A helical minibinder against a Cytophagia amidinotransferase

The binder covered a mixed surface on an amidinotransferase from Cytophagia. A helix offered polar and charged side chains, neighbouring strands presented small nonpolar groups and exposed backbone, and several loops completed the site.

Target sequence: MLKLNIRNETHPLRAVILGIADDMGPALDINPVSKFHMDNGSYPTEAIIKEELLTVQQALESEGIKVYRPENIPNTEQIFVRDIGFVIDETFVVANMKEPVRQKEIKGIETLLDEINPESILRLPKDATIEGGDVVLYNDHIFVGISKRTNNAGFEFIRQAFPHKKVHALPLVVNDDPATNILHLDCAFQPVGTSSAILYEEGFLTTPEIIHELFQPNELIHVNREEKQRMFPNIFSIAPDLVLVEEQFTELIEALQKRGIRSIKTRYSETSKLSGLLRCSTLPLFRHHTTG

The 78-residue binder lay against this surface with two helices.

Starting sequence: GSDDDAEDDARDQELVEEARDVQQEFENKTKDDPEAAAEAEKKRRKVGKFLAELLNTKDQEIRKELEENIEDILEAIR

This is the structural model for those sequences.
């Protein structure tokens, strides 16, 4: 049986699913950033995406992390596995994805799902949409971004399914401008370390008061609009003191270092043109719980 | 009951989508006028605060008040 344990974003990682770029099919116009690159002839090739993903796989494995990969589904983009499901505690929640073209992606991990206790798998009602990029954990809190991809019914399902957690709806800015649009919550908010978080405040329809209640001003790493457009918040923690981060994010790497958080610098700039970065490409399965 | 929750979810979703559309249009119309832009920002924050409260409460009397407040502001900026 595959063991699940995800209680926050930063506990030491032991097992993760990493996306694949095999046979990804034609470019898709399902968000403003992807549309921009399609329109300007800068959409990345499958080969360069596979090269960047290989580098991520090697970085994770060199840290002793078990890396699972989806089985290939013909003519299907399977890079952003974060969105197809997510683990809370010992439960695997199967996403109910908004875009029909993405709804097949869960089939790529059916073999892994068969290794999970069936009683530990949750599925949502038809009209409740949720994608894992909109689900962020911090201690006993669950933050759910209300986006074009995750609706209020999806949030309410999570609130009812995890009554022992404090579950919060965070309405996001959604529009056609790639400079301001927030695709998923993990592009605007990311807990790091033991008590810090990266925050793009303008990505929320209103001040996210609960985030300011939980994090002191000096615990927040604020990013500006340019840094958000580059997806600075979309890093992936493998331990409280170690994160995977796009190598070009020099200012973020320095801010993390000042907080005792080391960076594994990763080249991921071509894949990020598809409007997803390191967190979007990873679905953590098991993090070891450190006792205090 | 449970049919009240489903109706609330559907109404909440429609209101969030409407607020985004109206706010975006209003902000686009006012971005070159500093006084109008400041007023737009104030109304955006107020609507957003009411929406966040609405999505996070089950109290039907509070929800009704929040819905009315949001609709009033959206109507005023439309």
């Amino acid at each position: 049986m595959l063991k699940l344990n995800i209680r926050n974003e930063t506990h030491p990682l032991r097992a993760v699913i990493l996306g694949i770029a095999d046979d990804m099919g034609p470019a898709l116009d399902i968000n403003p950033v992807s549309k921009f690159h399609m329109d300007n002839g800068s959409y990345p090739t499958e080969a360069i995406i596979k090269e960047e993903l290989l580098t991520v796989q090697q970085a994770l494995e060199s840290e002793g992390i078990k890396v699972y990969r989806p089985e290939n589904i013909p003519n299907t983009e399977q890079i952003f596995v974060r969105d197809i499901g997510f683990v809370i505690d010992e439960t695997f929640v199967v996403a109910n994805m908004k875009e029909p073209v993405r709804q097949k992606e869960i089939k790529g991990i059916e073999t892994l799902l068969d290794e999970i206790n069936p009683e530990s798998i949750l599925r949502l009602p038809k009209d409740a949409t949720i994608e894992g990029g909109d689900v962020v954990l911090y201690n006993d809190h669950i933050f759910v971004g209300i986006s074009k991809r995750t609706n209020n019914a999806g949030f309410e399902f999570i609130r009812q399914a995890f009554p022992h957690k404090k579950v919060h709806a965070l309405p996001l800015v959604v529009n056609d401008d790639p400079a301001t649009n927030i695709l998923h919550l993990d592009c605007a908010f990311q807990p790091v370390g033991t008590s810090s978080a990266i925050l793009y405040e303008e990505g929320f329809l209103t001040t996210p008061e609960i985030i300011h209640e939980l994090f002191q001003p000096n615990e927040l790493i604020h990013v500006n609009r340019e840094e958000k457009q580059r997806m600075f918040p979309n890093i992936f923690s493998i331990a409280p003191d170690l994160v995977l981060v796009e190598e070009q994010f020099t200012e973020l790497i320095e801010a993390l270092q000042k907080r005792g958080i080391r960076s594994i610098k990763t080249r991921y700039s071509e894949t990020s043109k598809l409007s997803g970065l390191l967190r979007c490409s990873t679905l953590p399965l098991f993090r070891h719980h450190t006792t205090g | 009951g449970s049919d009240d929750d489903a109706e609330d979810d559907a109404r909440d979703q429609e209101l969030v989508e409407e607020a985004r559309d109206v706010q975006q249009e209003f902000e686009n119309k006012t971005k070159d006028d500093p006084e109008a832009a400041a007023e737009a920002e104030k109304k955006r924050r107020k609507v957003g605060k009411f929406l966040a409260e609405l999505l996070n409460t089950k109290d039907q009397e509070i929800r009704k008040e929040l819905e009315e407040n949001i609709e009033d502001i959206l109507e005023a900026i439309r």

All structures and binding outcomes described here were computed, and none was measured. Each round mutated the current lead, the best design up to that point, and was compared with it. Residues numbered up to 78 belong to the binder, and all higher numbers to the target.

Round 1 combined L to Q at position 55, in the second helix, with K to R at position 58, in the following loop. L55 had rested against the target's A169 and P171, while K58 formed a salt bridge with E156 near R159. The variant scored far below the starting design and could not be placed reliably on the target. Putting a polar amide on a nonpolar patch was a plausible cause, although the arginine may have contributed.

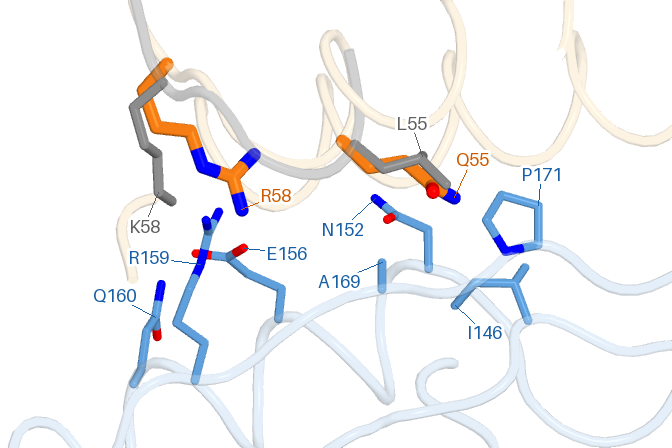
L to Q at position 55 and K to R at position 58, overlaid on the earlier pose near E156, R159, A169 and P171, with old side chains gray, new ones orange and target residues blue. Here and below, any dashes link polar atoms that lie close in one sampled model; the text follows the consensus of the predictions, so the two can differ.

Round 2 changed R to W at position 20, in the first helix. The arginine had hydrogen-bonded to the target backbone at I146 and L172 and touched V174. This design was predicted to bind far more tightly and became the current lead. W20 kept the bond to L172 and lay against I146, S147, K148, V174 and L205, while the binder's Q24 gained contact with N175 and hydrogen bonds to D176. The indole probably suited the site because it could cover a broad nonpolar area and still donate a hydrogen bond.

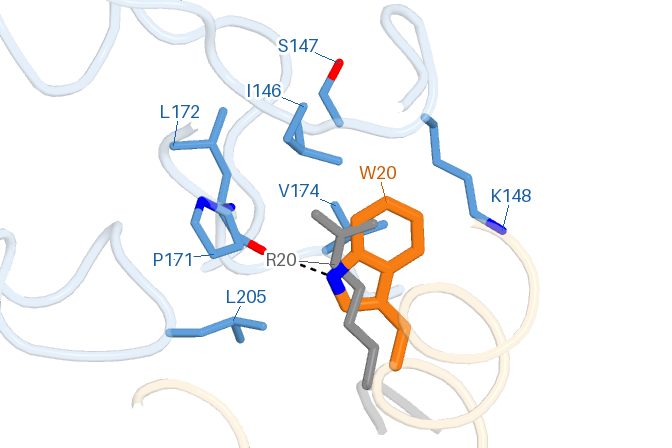
R to W at position 20, among target residues I146, S147, K148, L172, V174 and L205.

Round 3 paired Q to S at position 13 with R to L at position 44. Q13 had contacted the target's N151 and bonded to the backbone of N152, whereas R44 only grazed L205. The pair scored far below the current lead. S13 hardly reached either asparagine, and L44 remained marginal, suggesting that serine was too short to replace glutamine, though neither mutation was tested alone.

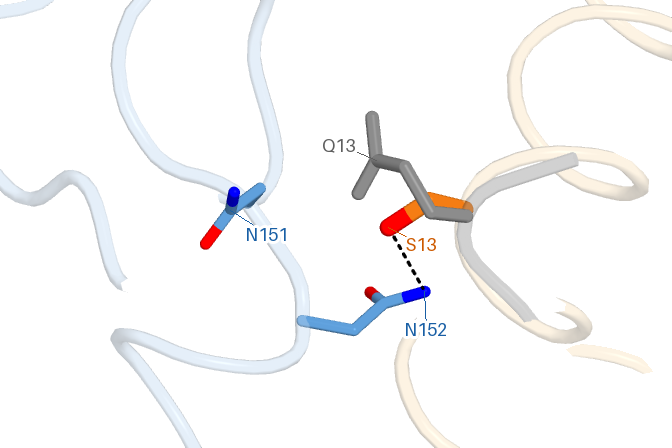
Q to S at position 13, beside target residues N151 and N152.

In round 4, the second helix received R to G at position 45 and K to R at position 49. Both original residues had met the target's T206, R45 through a backbone hydrogen bond. Predicted binding was weaker. Neither replacement made much contact with T206, and W20 lost its contact with K148. Glycine's flexibility may have loosened the helix.

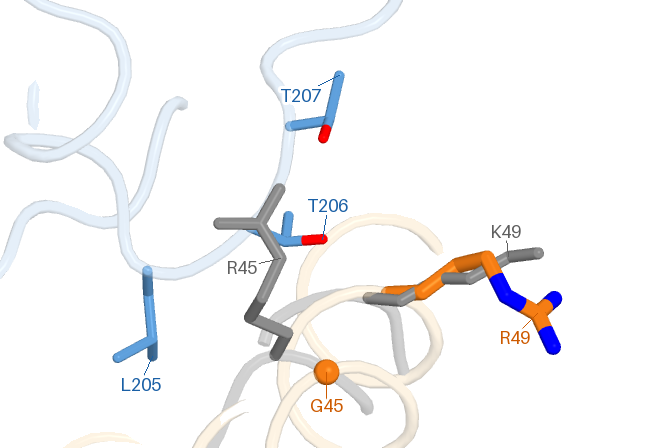
R to G at position 45 and K to R at position 49, near target residues L205, T206 and T207.

Round 5 introduced D to Y at position 12 and A to D at position 52. D12 had touched and hydrogen-bonded to the target's N152, and A52 had sat against P171. The variant scored about level with the current lead and was not kept. Y12 stayed on N152, D52 only brushed A169, and the binder shifted, gaining contacts with L205 and T207 while W20 left I146. Gains and losses may have cancelled.

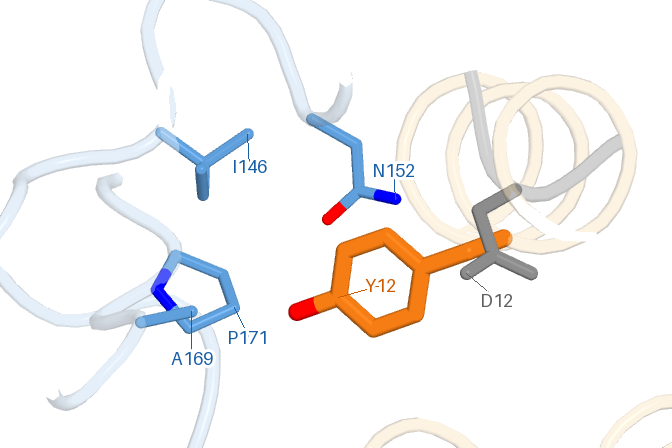
D to Y at position 12, with target residues I146, N152, A169 and P171.

Round 6 tried G to I at position 48 and K to Y at position 49. G48 had lain just within reach of the target's L205 and T206, and K49 had leaned on T206. The design scored far below the current lead, with no dependable pose. The added bulk may not have fitted between the helix and this target loop.

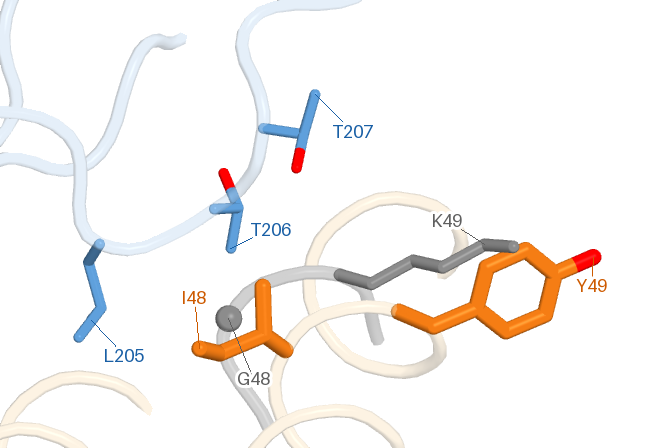
G to I at position 48 and K to Y at position 49, near target residues L205, T206 and T207.

Round 7 joined D to Q at position 9 with N to V at position 56. D9 had touched the target's A153 and the similarly charged E156, while N56 lay against A169 and bonded to its backbone. The variant was predicted to bind far more weakly. Q9 kept both neighbours, but V56 contacted F155 instead of A169, and L55 moved from P171 to N152. Valine's side chain cannot form hydrogen bonds, making it the likelier cause.

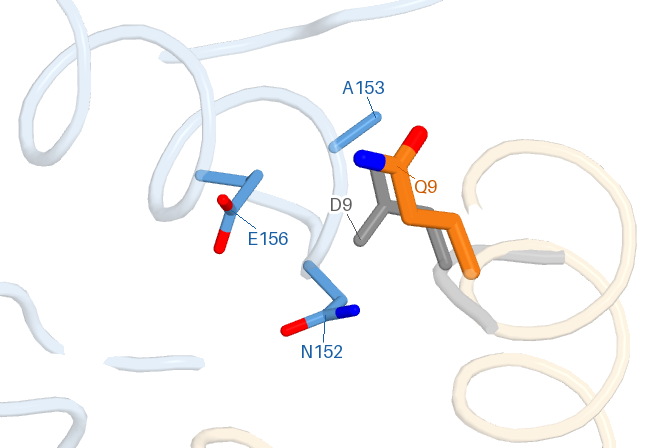
D to Q at position 9, beside target residues N152, A153 and E156.

Round 8 made a single mutation, N to D at position 56, again replacing the amide bonded to the target's A169. It scored far below the current lead. D56 lost A169 and only skimmed R159, and A52 came away from P171. Aspartate matches asparagine in size but is charged and lacks its donor group, so the site probably required a neutral hydrogen-bond donor.

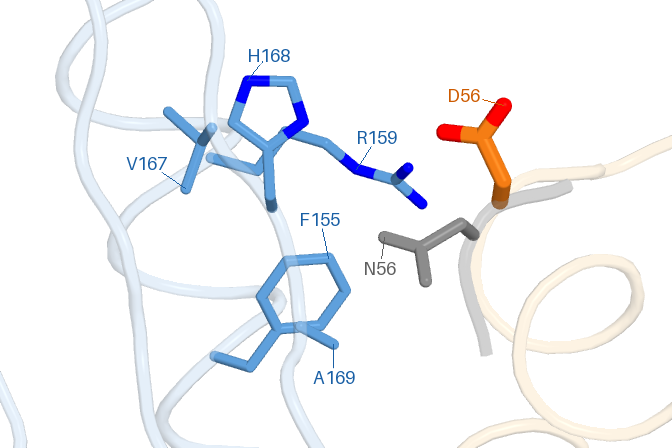
N to D at position 56, with target residues F155, R159 and A169.

Round 9 brought D to N at position 9 and E to A at position 14. D9 had lain against the target's A153 and acidic E156, while E14 had no lasting target contact. Predicted binding was tighter, and both mutations joined W20 in the current lead. N9 retained its neighbours, A14 stayed off the interface, and Q13 gained a further hydrogen bond to N152. Relief of charge repulsion was a reasonable explanation, though alanine may also have steadied the helix.

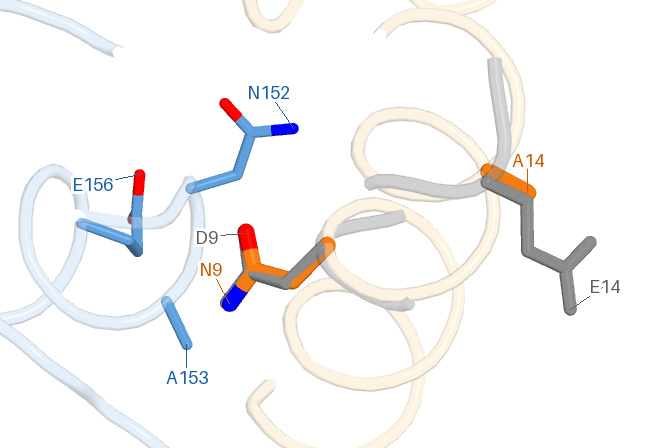
D to N at position 9 and E to A at position 14, with target residues N152, A153 and E156.

Round 10 changed D to L at position 5, where the aspartate had sat near the target's E156 and hydrogen-bonded to Q160. Predicted binding was essentially unchanged, so D5 stayed. L5 rested on E156, but Q13's added bond, W20's contact with L205 and R45's bond to T206 disappeared. Removing a repulsion may have been offset by the lost interactions.

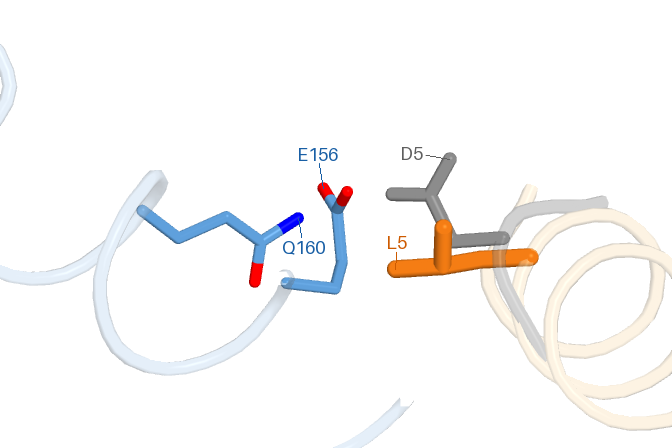
D to L at position 5, beside target residues E156 and Q160.

Round 11 combined A to L at position 52 with L to Q at position 55. Both original residues had touched the target's P171, and L55 also covered A169. The variant scored far below the current lead and had no reliable placement. This second poor result with Q55 was consistent with a need for a nonpolar residue there, although crowding by L52 could also explain it.

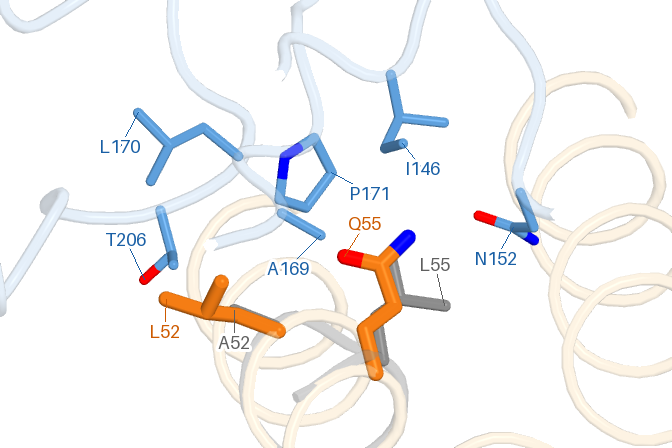
A to L at position 52 and L to Q at position 55, overlaid on the earlier pose near target residues A169 and P171.

In round 12, R to V at position 45 accompanied A to I at position 52. R45 had made a backbone hydrogen bond with the target's T206, and A52 had touched P171. Binding was predicted to be far weaker. I52 reached both P171 and T206, but V45 scarcely met T206 and N56 no longer nestled against A169. Both new side chains branch close to the backbone, which may have strained the helix or altered its seating.

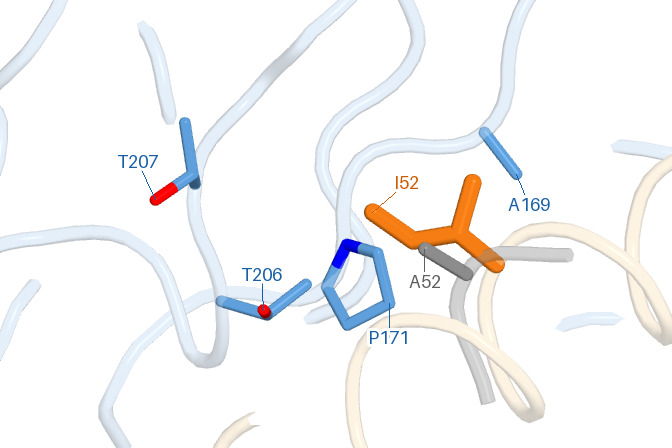
A to I at position 52, near target residues A169, P171 and T206.

Round 13 made W to G at position 20 and R to L at position 45. W20 had spanned the target's I146, S147, V174 and L205 and bonded to L172, while R45 bonded to T206. The result scored far below the current lead. Both replacements made only glancing contacts, and new hydrogen bonds from N9 and D12 to the target helix did not compensate. Removing the indole probably accounted for much of the loss.

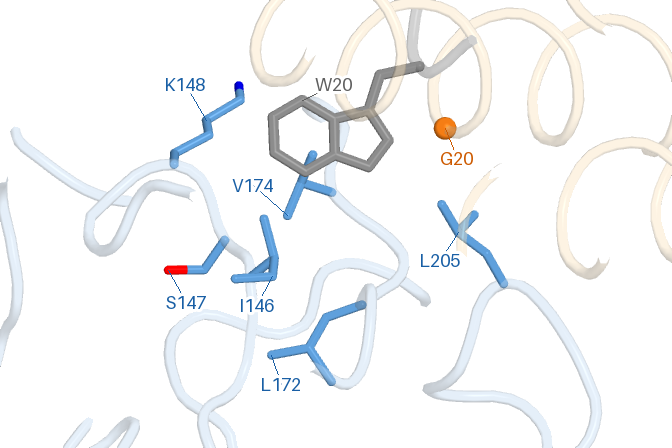
W to G at position 20, among target residues I146, S147, L172, V174 and L205.

Round 14 paired L to P at position 51 with N to E at position 56. L51 had only grazed the target's L205, whereas N56 held the backbone of A169. This variant scored far below the current lead, and its position on the target was uncertain. Proline may have disrupted the second helix, and glutamate, like aspartate, lacked the amide donor.

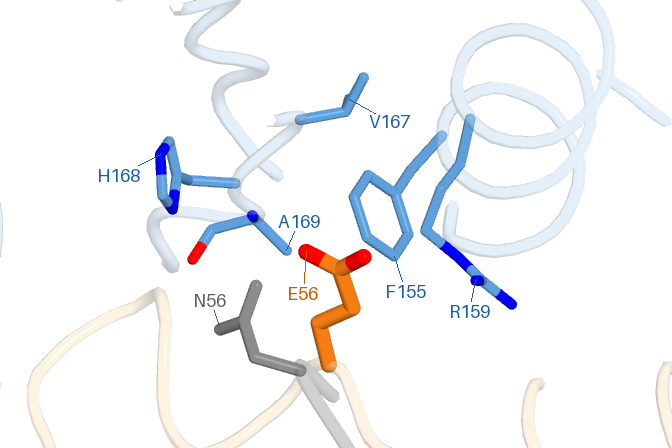
N to E at position 56, overlaid on the earlier pose near target residues F155, R159 and A169.

Round 15 tested W to Y at position 20 with R to I at position 44. W20 had covered the target patch around I146 and V174 and bonded to L172, and in this lead R44 bonded to the backbone of F204 and L205. The design was predicted to bind far more weakly. Y20 retained only V174, and I44 hardly reached L205. A smaller aromatic ring apparently could not reproduce the indole's fit, though the lost arginine bonds may also have mattered.

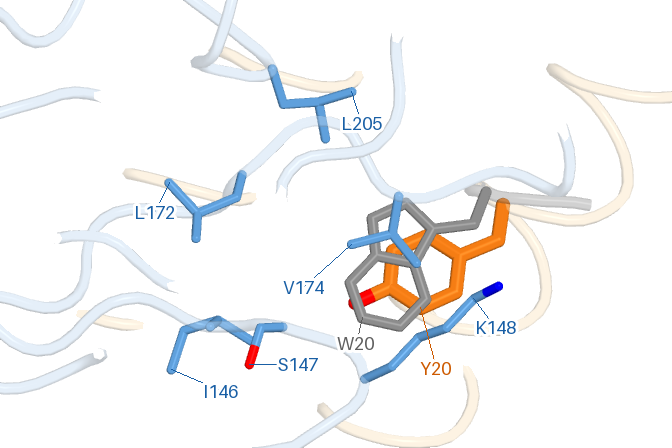
W to Y at position 20, among target residues I146, S147, L172, V174 and L205.

Round 16 introduced V to T at position 16 and A to V at position 19, both in the first helix. V16 had lightly touched the target's I146 and N152, and A19 had no regular partner. The variant scored above the current lead and replaced it. T16 hydrogen-bonded to N152, although D12 lost its backbone bond to that residue, and V19 just reached L205. Threonine probably helped by adding a hydroxyl within a valine-like shape, but the two contributions were not separated.

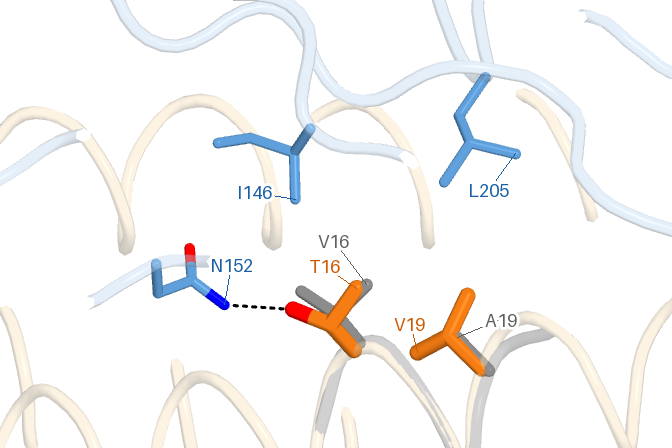
V to T at position 16 and A to V at position 19, with target residues I146, N152 and L205.

That design was the best overall. It carried N9, A14, T16, V19 and W20, had a confidently modelled interface, and scored far above the starting design.

Final sequence: GSDDDAEDNARDQALTEEVWDVQQEFENKTKDDPEAAAEAEKKRRKVGKFLAELLNTKDQEIRKELEENIEDILEAIR

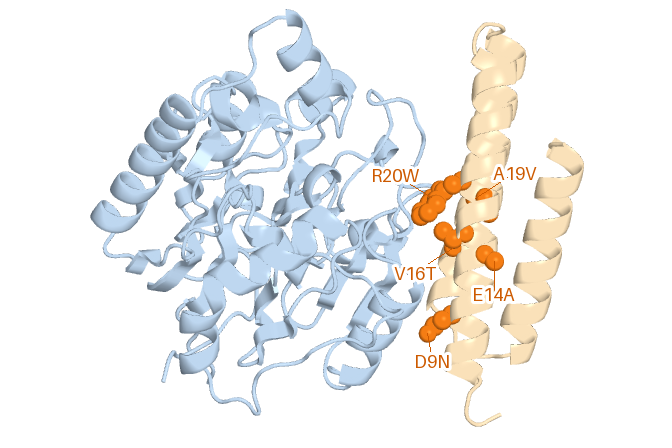
The whole final complex, with the target pale blue, the binder pale orange and side chains that differ from the start shown as orange spheres.

The predictions favored, most clearly, tryptophan at binder position 20 and asparagine at position 56, each combining close packing with a hydrogen bond to the target backbone, at L172 and A169 respectively. Paired mutations gave less direct support for neutral polar residues at positions 9, 13 and 16, facing the target's N151 to E156, and for a small alanine at 52 and a nonpolar leucine at 55 over P171 and A169. The binder's Q24, R44 and K58 completed the modelled interface with polar links to the target's D176, L205 and E156. The predictions disfavored an acidic residue at 56 and designs that shrank residues 13 or 20, placed bulky aliphatic groups at 48 or 52, or introduced glycine or proline into the second helix.